Substitutions in a minibinder against a frog protein kinase domain

The surface covered by this binder centres on a helix near the N-terminus of the target, a protein kinase domain-containing protein from Neobatrachia. The helix presents lysines at one end, alanine, leucine and isoleucine in the middle, and glutamates at the other end. A neighbouring helix and nearby loops widen the site. The binder is a helical protein of 85 residues.

Target sequence: MATNMEVKKNLAKNLLHLISETSENLRMMEVTDHFELLEELGKGSYGKVFMGKHKHSDEMVAVKMLAKDKTPLDNFLLEYGISLTLSCHPHIIRTHEIVFHTSKDFIFVQEVAPAGNLLSIVKAKVGMQEDMLKRCVPQIASALGFMHSKGLVHRDIKLDNILLMDAECHSVKLADFGLTRLQGTSVPSMSWYIPYMAPELCALKKEEHLLLHPSLDIWAFGVLVYIALTGVFPWNGALRRDERYKEFAWWQLRKDLSNAPEMWKKISAGAREMFWELLALSPSDRCSAMDVLKYICLPWKLEVHSEYTRNSSLLPLTSTLYEVNTGDTSSSTFCIPPDLEMACHTIGAEVEIL

Starting binder sequence: MKVKDMSKEEQEKLFQRVFLYLYLFVLFASYAAADSGDPELYDAYLVELYESLSDSRKENVRIFKEYWLENHPPDDPVSKILSKL

Predicted starting complex, target first:
């Protein structure tokens, strides 16, 4: 049986070979050569997703179109390769072996999630049904555990990226691997913040870097569960200047579950412990994704009380940036600038062939 | 075969492919070295990833390496990577 390190080394080699072969065989075609494009399922700053019908099989698919002027080839190939590699997991969106480019876009194709995403069923200031959330959490935890066991960090865990295969959440799937990288990848500080971002990433100074670790996803998962349960962000950002984050941080440091801040009073004692494990301030103290399963049998939400949202400064669920209150959201609005990932990325464009 | 013997289209394909390999080598080797805390493992992982390539992909790297090292200083970041392969 392979060791944990050997499993991660095999993943790296398999991705290298898959991406290399994909690059060598990447054909230019038109989307309409094989697919009838139907309604748009989503869009962001780098591209769009359409529902499509395969012209010969009539199979319905999601056609992901990434604008070439915003997506370097190697980022596209990483997303496709990682997405395809993870497809074997029942709670990760399946990627088909259909990949090509047009004059303007890189294209790959995934299964359709017919019931939308988890964000669409979370009601503002209410949340979603606790029993439905308790069906979702084990599935999400399983997908995260699988990724993390391979040494992959998702980096974009949020409600938008949990796709619903049915309206009752009997089947949900993790999606959008555009920011997914191997743990140990160096990432820079951000010029913006979102509620899902871990405090160690928020605290990076302008010239500092952080080595990616699965604990970043665990924090985001904790925030995801809180929002799904309550219908509000717990804070606008995990920053010292954020009053709700500051109250949470002091509460955890006091180690007294019973004296909860206002935003946490409707959360049961058992669920408070779950959230302290997911949202441990120190990354090394955070639990694994699968550790939350021990809390499924406990009640999570106490009797609903409407006084927890007295401050109108909280971001609406559709916002993605703390310091830019635009209201615009997408599955990939949180990005690490690509110029800090690899020096080799930029050299190819400057090479003059003699 | 040398880069100068290739058509412009062949040169562009070679460069695109080799830059992709080098990018992935650095990305994956950095992950492995960070996990171990030993910088010599970085070099070992670069070589291991290179050796895992098919013979034709290794040949592309060799052709590109010869060209790049002749035309760029040794302290160039790509030159440093190539020198280890």
């Amino acid at each position: 049986m392979a060791t944990n390190m050997e499993v991660k080394k095999n993943l790296a080699k398999n991705l290298l070979h898959l991406i290399s072969e994909t690059s060598e065989n990447l054909r230019m075609m038109e989307v309409t050569d094989h697919f009838e494009l139907l309604e748009e399922l989503g869009k962001g700053s780098y591209g769009k997703v359409f529902m499509g019908k395969h012209k010969h099989s009539d199979e319905m698919v999601a056609v992901k179109m990434l604008a070439k002027d915003k997506t370097p080839l190697d980022n596209f190939l990483l997303e496709y390769g990682i997405s395809l590699t993870l497809s074997c997991h029942p709670h990760i969106i399946r990627t088909h072996e259909i990949v090509f480019h047009t004059s303007k876009d890189f294209i790959f194709v995934q299964e359709v999630a017919p019931a939308g995403n988890l964000l669409s069923i979370v009601k503002a200031k209410v949340g979603m049904q606790e029993d439905m959330l308790k069906r979702c959490v084990p599935q999400i935890a399983s997908a995260l555990g699988f990724m993390h066991s391979k040494g992959l960090v998702h980096r974009d865990i949020k409600l938008d990226n949990i796709l619903l295969m049915d309206a009752e959440c009997h089947s949900v799937k993790l999606a959008d691997f555009g920011l997914t990288r191997l743990q140990g990848t160096s990432v820079p500080s951000m010029s913006w913040y979102i509620p899902y971002m871990a405090p160690e990433l928020c605290a990076l100074k302008k010239e500092e870097h952080l080595l990616l670790h699965p604990s970043l996803d665990i924090w985001a998962f904790g925030v995801l569960v809180y929002i799904a349960l309550t219908g509000v962000f717990p804070w606008n950002g995990a920053l010292r200047r954020d009053e709700r984050y500051k109250e949470f941080a002091w509460w955890q440091l006091r180690k007294d579950l019973s004296n909860a801040p206002e935003m946490w009073k409707k959360i049961s004692a058992g669920a408070r412990e779950m959230f302290w494990e997911l949202l441990a301030l120190s990354p090394s103290d955070r639990c694994s994704a699968m550790d939350v399963l021990k809390y499924i049998c406990l009640p999570w939400k106490l009797e609903v009380h409407s006084e927890y949202t007295r401050n109108s400064s909280l971001l609406p669920l559709t916002s993605t940036l703390y310091e830019v209150n635009t209201g615009d959201t997408s599955s990939s609005t949180f990005c690490i600038p690509p110029d800090l990932e690899m020096a080799c990325h930029t050299i190819g464009a400057e090479v003059e062939i003699l | 075969m040398k880069v100068k013997d290739m058509s412009k289209e062949e040169q562009e394909k070679l460069f695109q492919r080799v830059f992709l390999y080098l990018y992935l080598f650095v990305l994956f080797a950095s992950y492995a070295a960070a996990d171990s805390g030993d910088p010599e493992l970085y070099d070992a992982y670069l070589v291991e990833l290179y050796e895992s390539l098919s013979d034709s992909r290794k040949e592309n790297v060799r052709i590109f390496k010869e060209y790049w090292l002749e035309n760029h200083p040794p302290d160039d970041p790509v030159s440093k990577i190539l020198s280890k392969l």

All structures and binding effects described here are computed, and none has been measured.

In the starting model, binder helix 1 lays L20, L24, F25 and F28 along the nonpolar middle of the site. Helix 2 faces target K9 and K13, and helix 3 reaches target E24. Each mutant is made from the working design, the best sequence so far, and is compared with it. Target residues are always labelled as such, and all others belong to the binder.

1. The helix 1 substitutions E12W and F15L together rank lower than the starting design. Neither original residue has a steady contact. The new W12 only grazes target G348 and V351, and L15 only grazes target L354. The binder shifts, bringing F19 against target A343 and Y23 against target I336, while Q16 leaves target L73 and D35 leaves target M5. The effects of the two substitutions cannot be separated, and neither is kept.

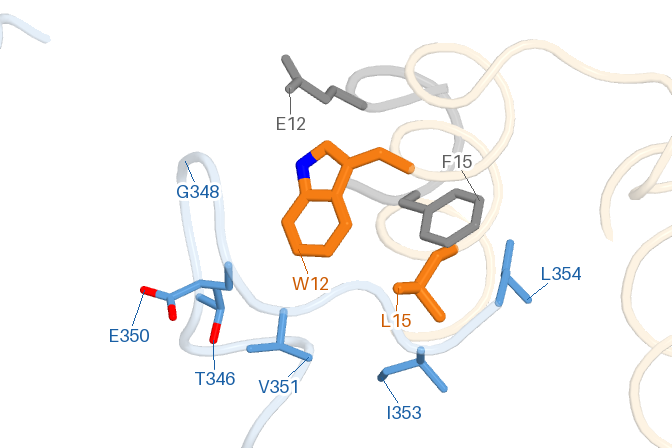
E12W and F15L near target G348, V351 and L354, with old side chains in gray, new ones in orange and target residues in blue. Only one of the repeated predictions is pictured each time, with dashes for its possible hydrogen bonds; the discussion ignores those that don't recur across predictions.

2. F28Q, in helix 1, is predicted to impair binding severely. F28 lies against a hydrophobic patch formed by target A12, L15, L16 and L182. The mutant cannot be placed reliably on the target, so the contacts of Q28 are unknown. A likely explanation is that a polar amide must shed water to enter this patch and finds few hydrogen bonds in return. The working design retains F28.

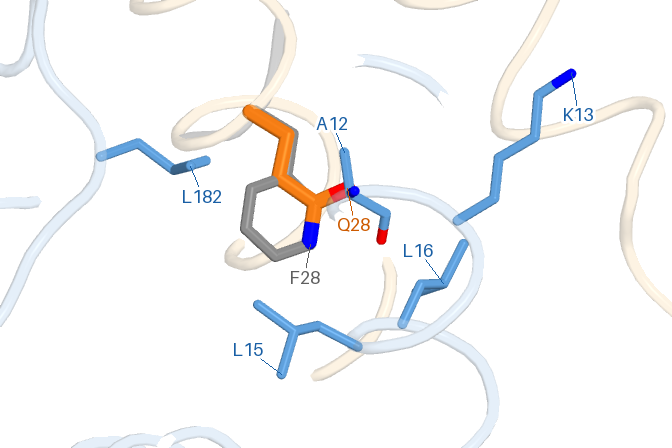
F28Q, with the mutant laid onto the earlier design's pose, beside target A12, L15, L16 and L182.

3. With S30N and A33N, both in helix 1, the mutant scores far above the working design. S30 brushes target G184, while A33 and both new asparagines have no lasting contact, so local interactions do not explain the result. The pose changes: Y31 gains packing against target A12 and a hydrogen bond to the backbone of target K150, S52 adds a hydrogen bond to target H17, and D35 loses target M5. The benefit may come from this reseating, though it cannot be assigned to either substitution alone. Both enter the working design.

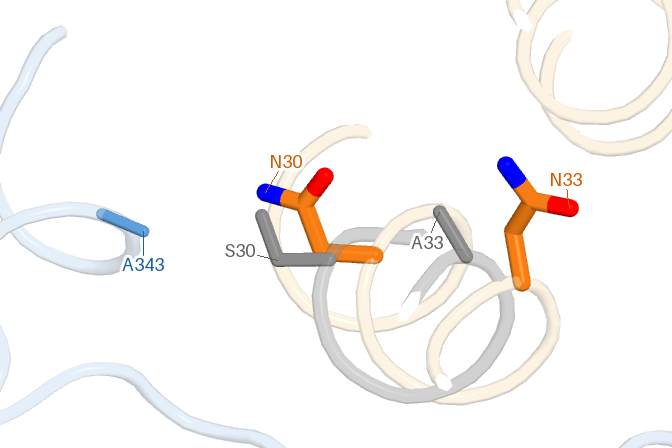
S30N and A33N, shown with target A343.

4. I81V, in helix 4, leaves the ranking essentially unchanged. The side chain loses a carbon but remains branched and nonpolar, and neither version engages the target steadily. Elsewhere, Y21 loses its packing with target S20, and S52 its backbone hydrogen bond with target H17, at no evident cost. The substitution is not carried forward.

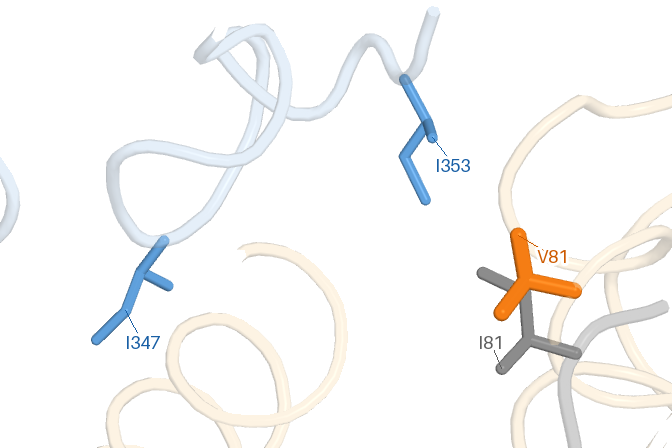
I81V, shown with target I347 and I353.

5. The mutant carrying Y23F and F25M in helix 1 scores about level with the working design. Y23 rests against target D74, L78 and C344, whereas F23 keeps only target D74. M25 covers target L16 as F25 does, which is plausible for a long, flexible, nonpolar side chain. A shift in pose also brings L49 against target A12 and K13. Gains and losses may balance, and the working design stays as it is.

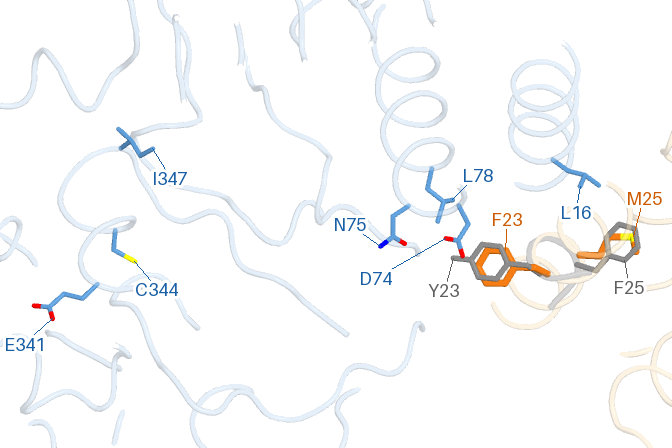
Y23F and F25M, with target L16, D74, L78 and C344.

6. R57Y, in helix 3, is expected to give a much weaker binder. R57 touches target S20 and forms a salt bridge with target E24. Tyrosine reaches both residues but offers the carboxylate no positive charge, which is probably central to the loss. The binder also moves: F15 meets target F334 and F19 meets target I336 and P337, while Y23 leaves target D74, Y31 leaves target A12, and S52 loses its backbone hydrogen bond with target H17. The mutant is set aside.

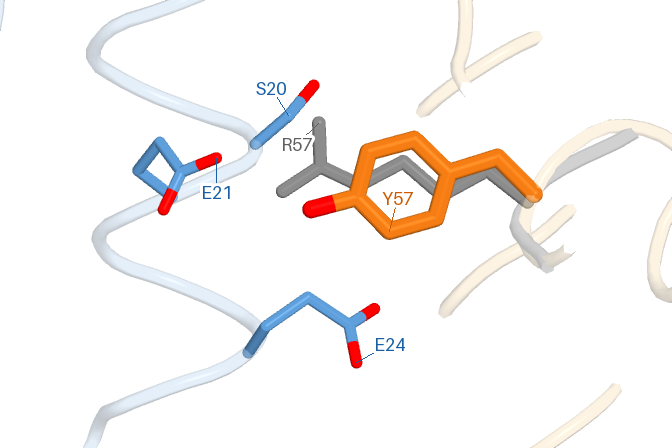
R57Y, with the old binder laid onto the new pose, beside target S20, E21 and E24.

7. The helix 2 mutant E48N underperforms in silico. E48 lies against target K9 and K13 and forms salt bridges with them. Asparagine, shorter and neutral, makes only a hydrogen bond to target K13, and in the shifted pose S52 loses a hydrogen bond to target H17. These lysines appear to favor an acidic partner long enough to reach both, and E48 stays.

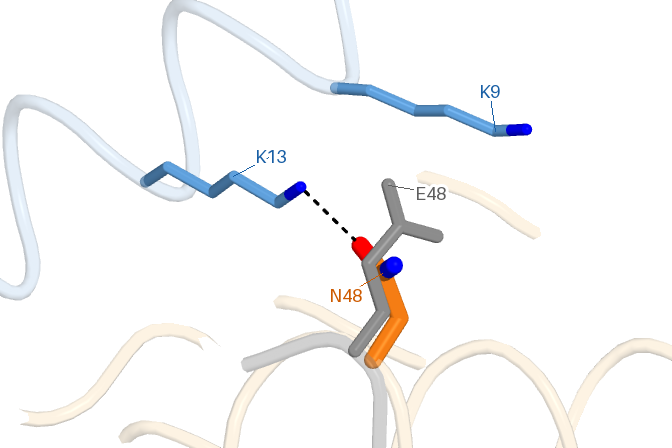
E48N beside target K9 and K13.

8. L22M, in helix 1, scores below the working design. L22 has no persistent target contact, while methionine reaches target I347. Elsewhere L49 gains target A12, but Y31 loses that same residue and Y45 parts from target K9. The new peripheral contact may be too little to repay disturbed packing along the main target helix. Leucine is retained.

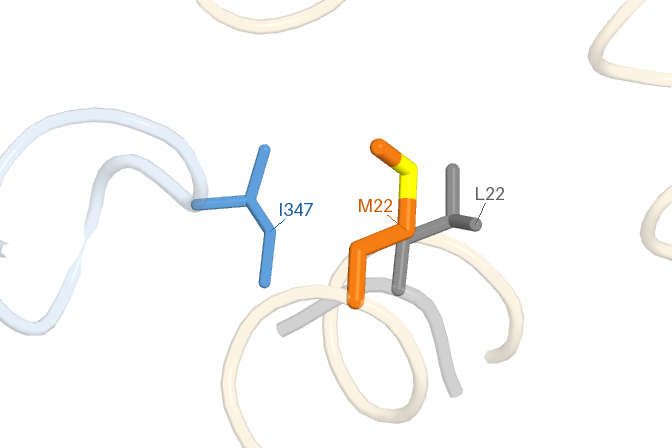
L22M beside target I347.

9. R57K, in helix 3, is predicted to improve binding. Lysine preserves the contact with target S20 and the salt bridge with target E24, and it adds packing against target E24 and a salt bridge with target E21. Taken with the tyrosine mutant, this suggests that the position needs a positive charge, and that the compact ammonium group of lysine fits between the glutamates better than the broad guanidinium of arginine. K57 joins the working design.

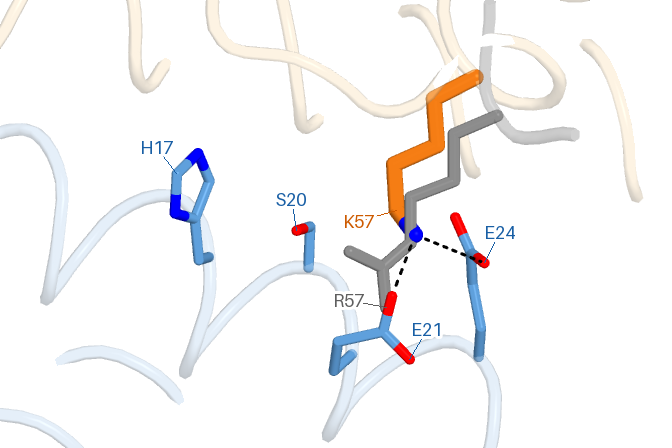
R57K with target H17, S20, E21 and E24.

10. Y45F, in helix 2, ranks higher than the working design. Y45 lies against target K9, and F45 holds that contact while also reaching target A12. The pose shifts, and Y23 gives up a contact with target L340. Without its hydroxyl, the ring may settle more easily onto the alanine methyl group and the hydrocarbon stem of the lysine. The substitution is carried forward.

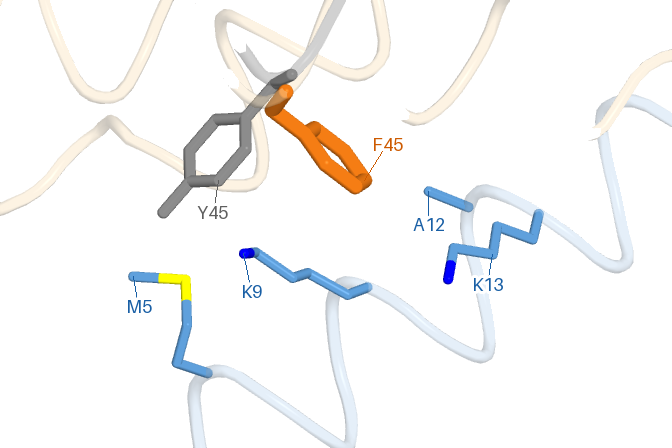
Y45F with target M5, K9, A12 and K13.

11. Combining E12K in helix 1 with L41E in helix 2 makes no clear difference to predicted binding. Position 12 trades a glancing contact with target V351 for one with target G348, and position 41 has no stable partner in either form. V26 picks up target I336 and N30 picks up target C335, without evident benefit. The altered charges probably lie too far from the core of the interface to matter, and neither is adopted.

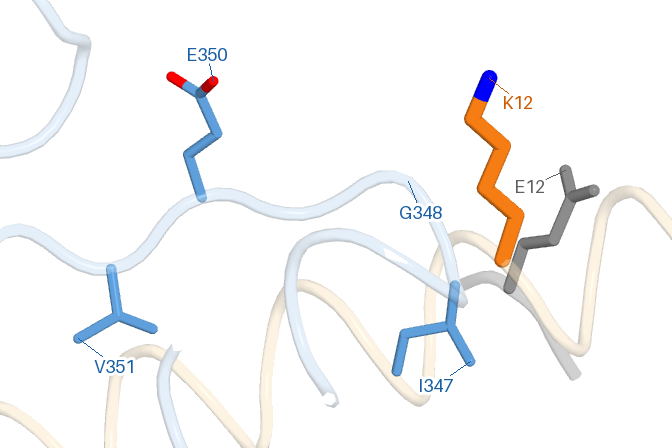
E12K near target G348, E350 and V351.

12. Q16R, in helix 1, ranks alongside the working design. Q16 makes only faint contact with target S23, L73 and I347, while the longer arginine leans on target V351. It forms no salt bridge there, which may be why the added charge brings no advantage. Q16 remains.

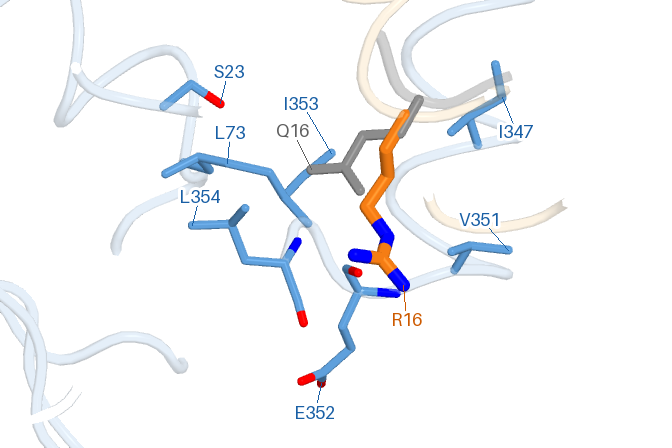
Q16R with target S23, L73, I347 and V351.

13. The helix 1 pair Q11L and F28L performs about as well in silico as the working design. Q11 has no steady contact, whereas L11 reaches target L354. L28 still covers target A12, L15 and L16 but lacks the contact that F28 makes with target L182. The contrast with glutamine suggests that nonpolar character matters more at position 28 than an aromatic ring, although a gain from L11 could mask a loss. Neither substitution is kept.

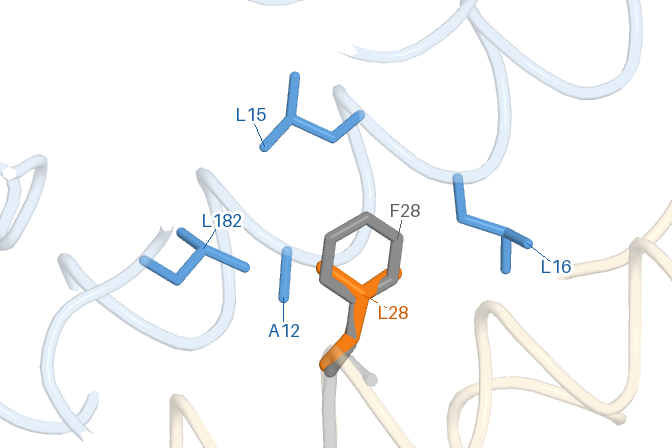
F28L against target A12, L15, L16 and L182.

14. With K8A and Y23F, both in helix 1, predicted binding is about the same. Alanine removes only a marginal contact with target V351. Y23 lies against target D74, I336 and C344, and F23 against target D74 and L78. As in mutant 5, the ring stays on target D74 and the hydroxyl seems dispensable, though Y23F is never tested alone. The working design is unchanged.

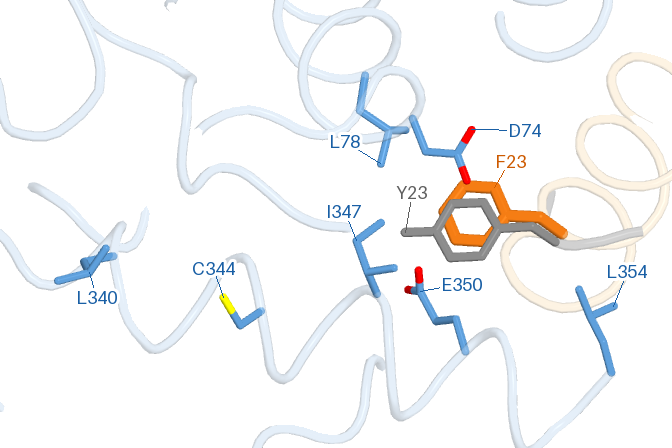
Y23F with target D74, L78 and C344.

15. F25V, in helix 1, is expected to make a weaker binder. Valine still touches target L16, but L20 loses target I19 and Y31 loses target A12 and G151, while L49 gains target A12. Methionine is tolerated here in mutant 5, so the problem is unlikely to be the missing ring alone. Valine is short, and its β-branching suits helices poorly, so it may support helix 1 less well against the target. F25 is retained.

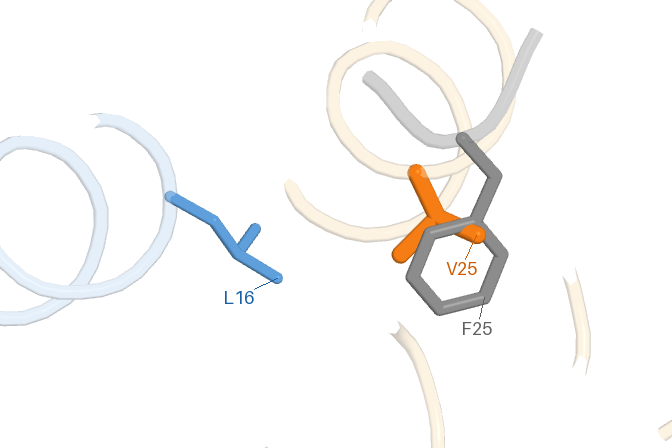
F25V beside target L16.

The best design of the series is mutant 10, which carries S30N, A33N, Y45F and R57K. It ranks far above the start, and its interface is modelled with confidence.

Final binder sequence: MKVKDMSKEEQEKLFQRVFLYLYLFVLFANYANADSGDPELYDAFLVELYESLSDSKKENVRIFKEYWLENHPPDDPVSKILSKL

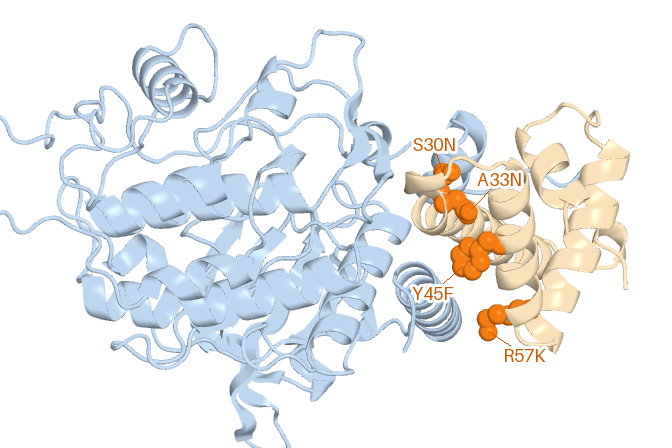
The whole final complex, with the target in pale blue, the binder in pale orange and the side chains that differ from the start as orange spheres.

For this target, the predictions favor a hydrophobic centre flanked by complementary charges. L20, L24, F25, F28, L49 and L53 cover the area around target L16 and I19, while L27 and Y31 extend the packing to target L182. Positions 25 and 28 suit sizeable nonpolar side chains, and position 45 does better with phenylalanine than with tyrosine. At the ends of the site, the models favor glutamate at position 48, facing target K9 and K13, and lysine at position 57, facing target E21 and E24. Asparagines at positions 30 and 33 are favored as a pair, perhaps through a pose in which Y31 and S52 gain hydrogen bonds.

The predictions disfavor a polar amide at position 28, a short branched residue at position 25, and loss of charge at position 48 or 57. Substitutions that reach toward the target's C-terminal loop bring no predicted gain in this series, so an added contact there is best judged by what happens to the rest of the interface.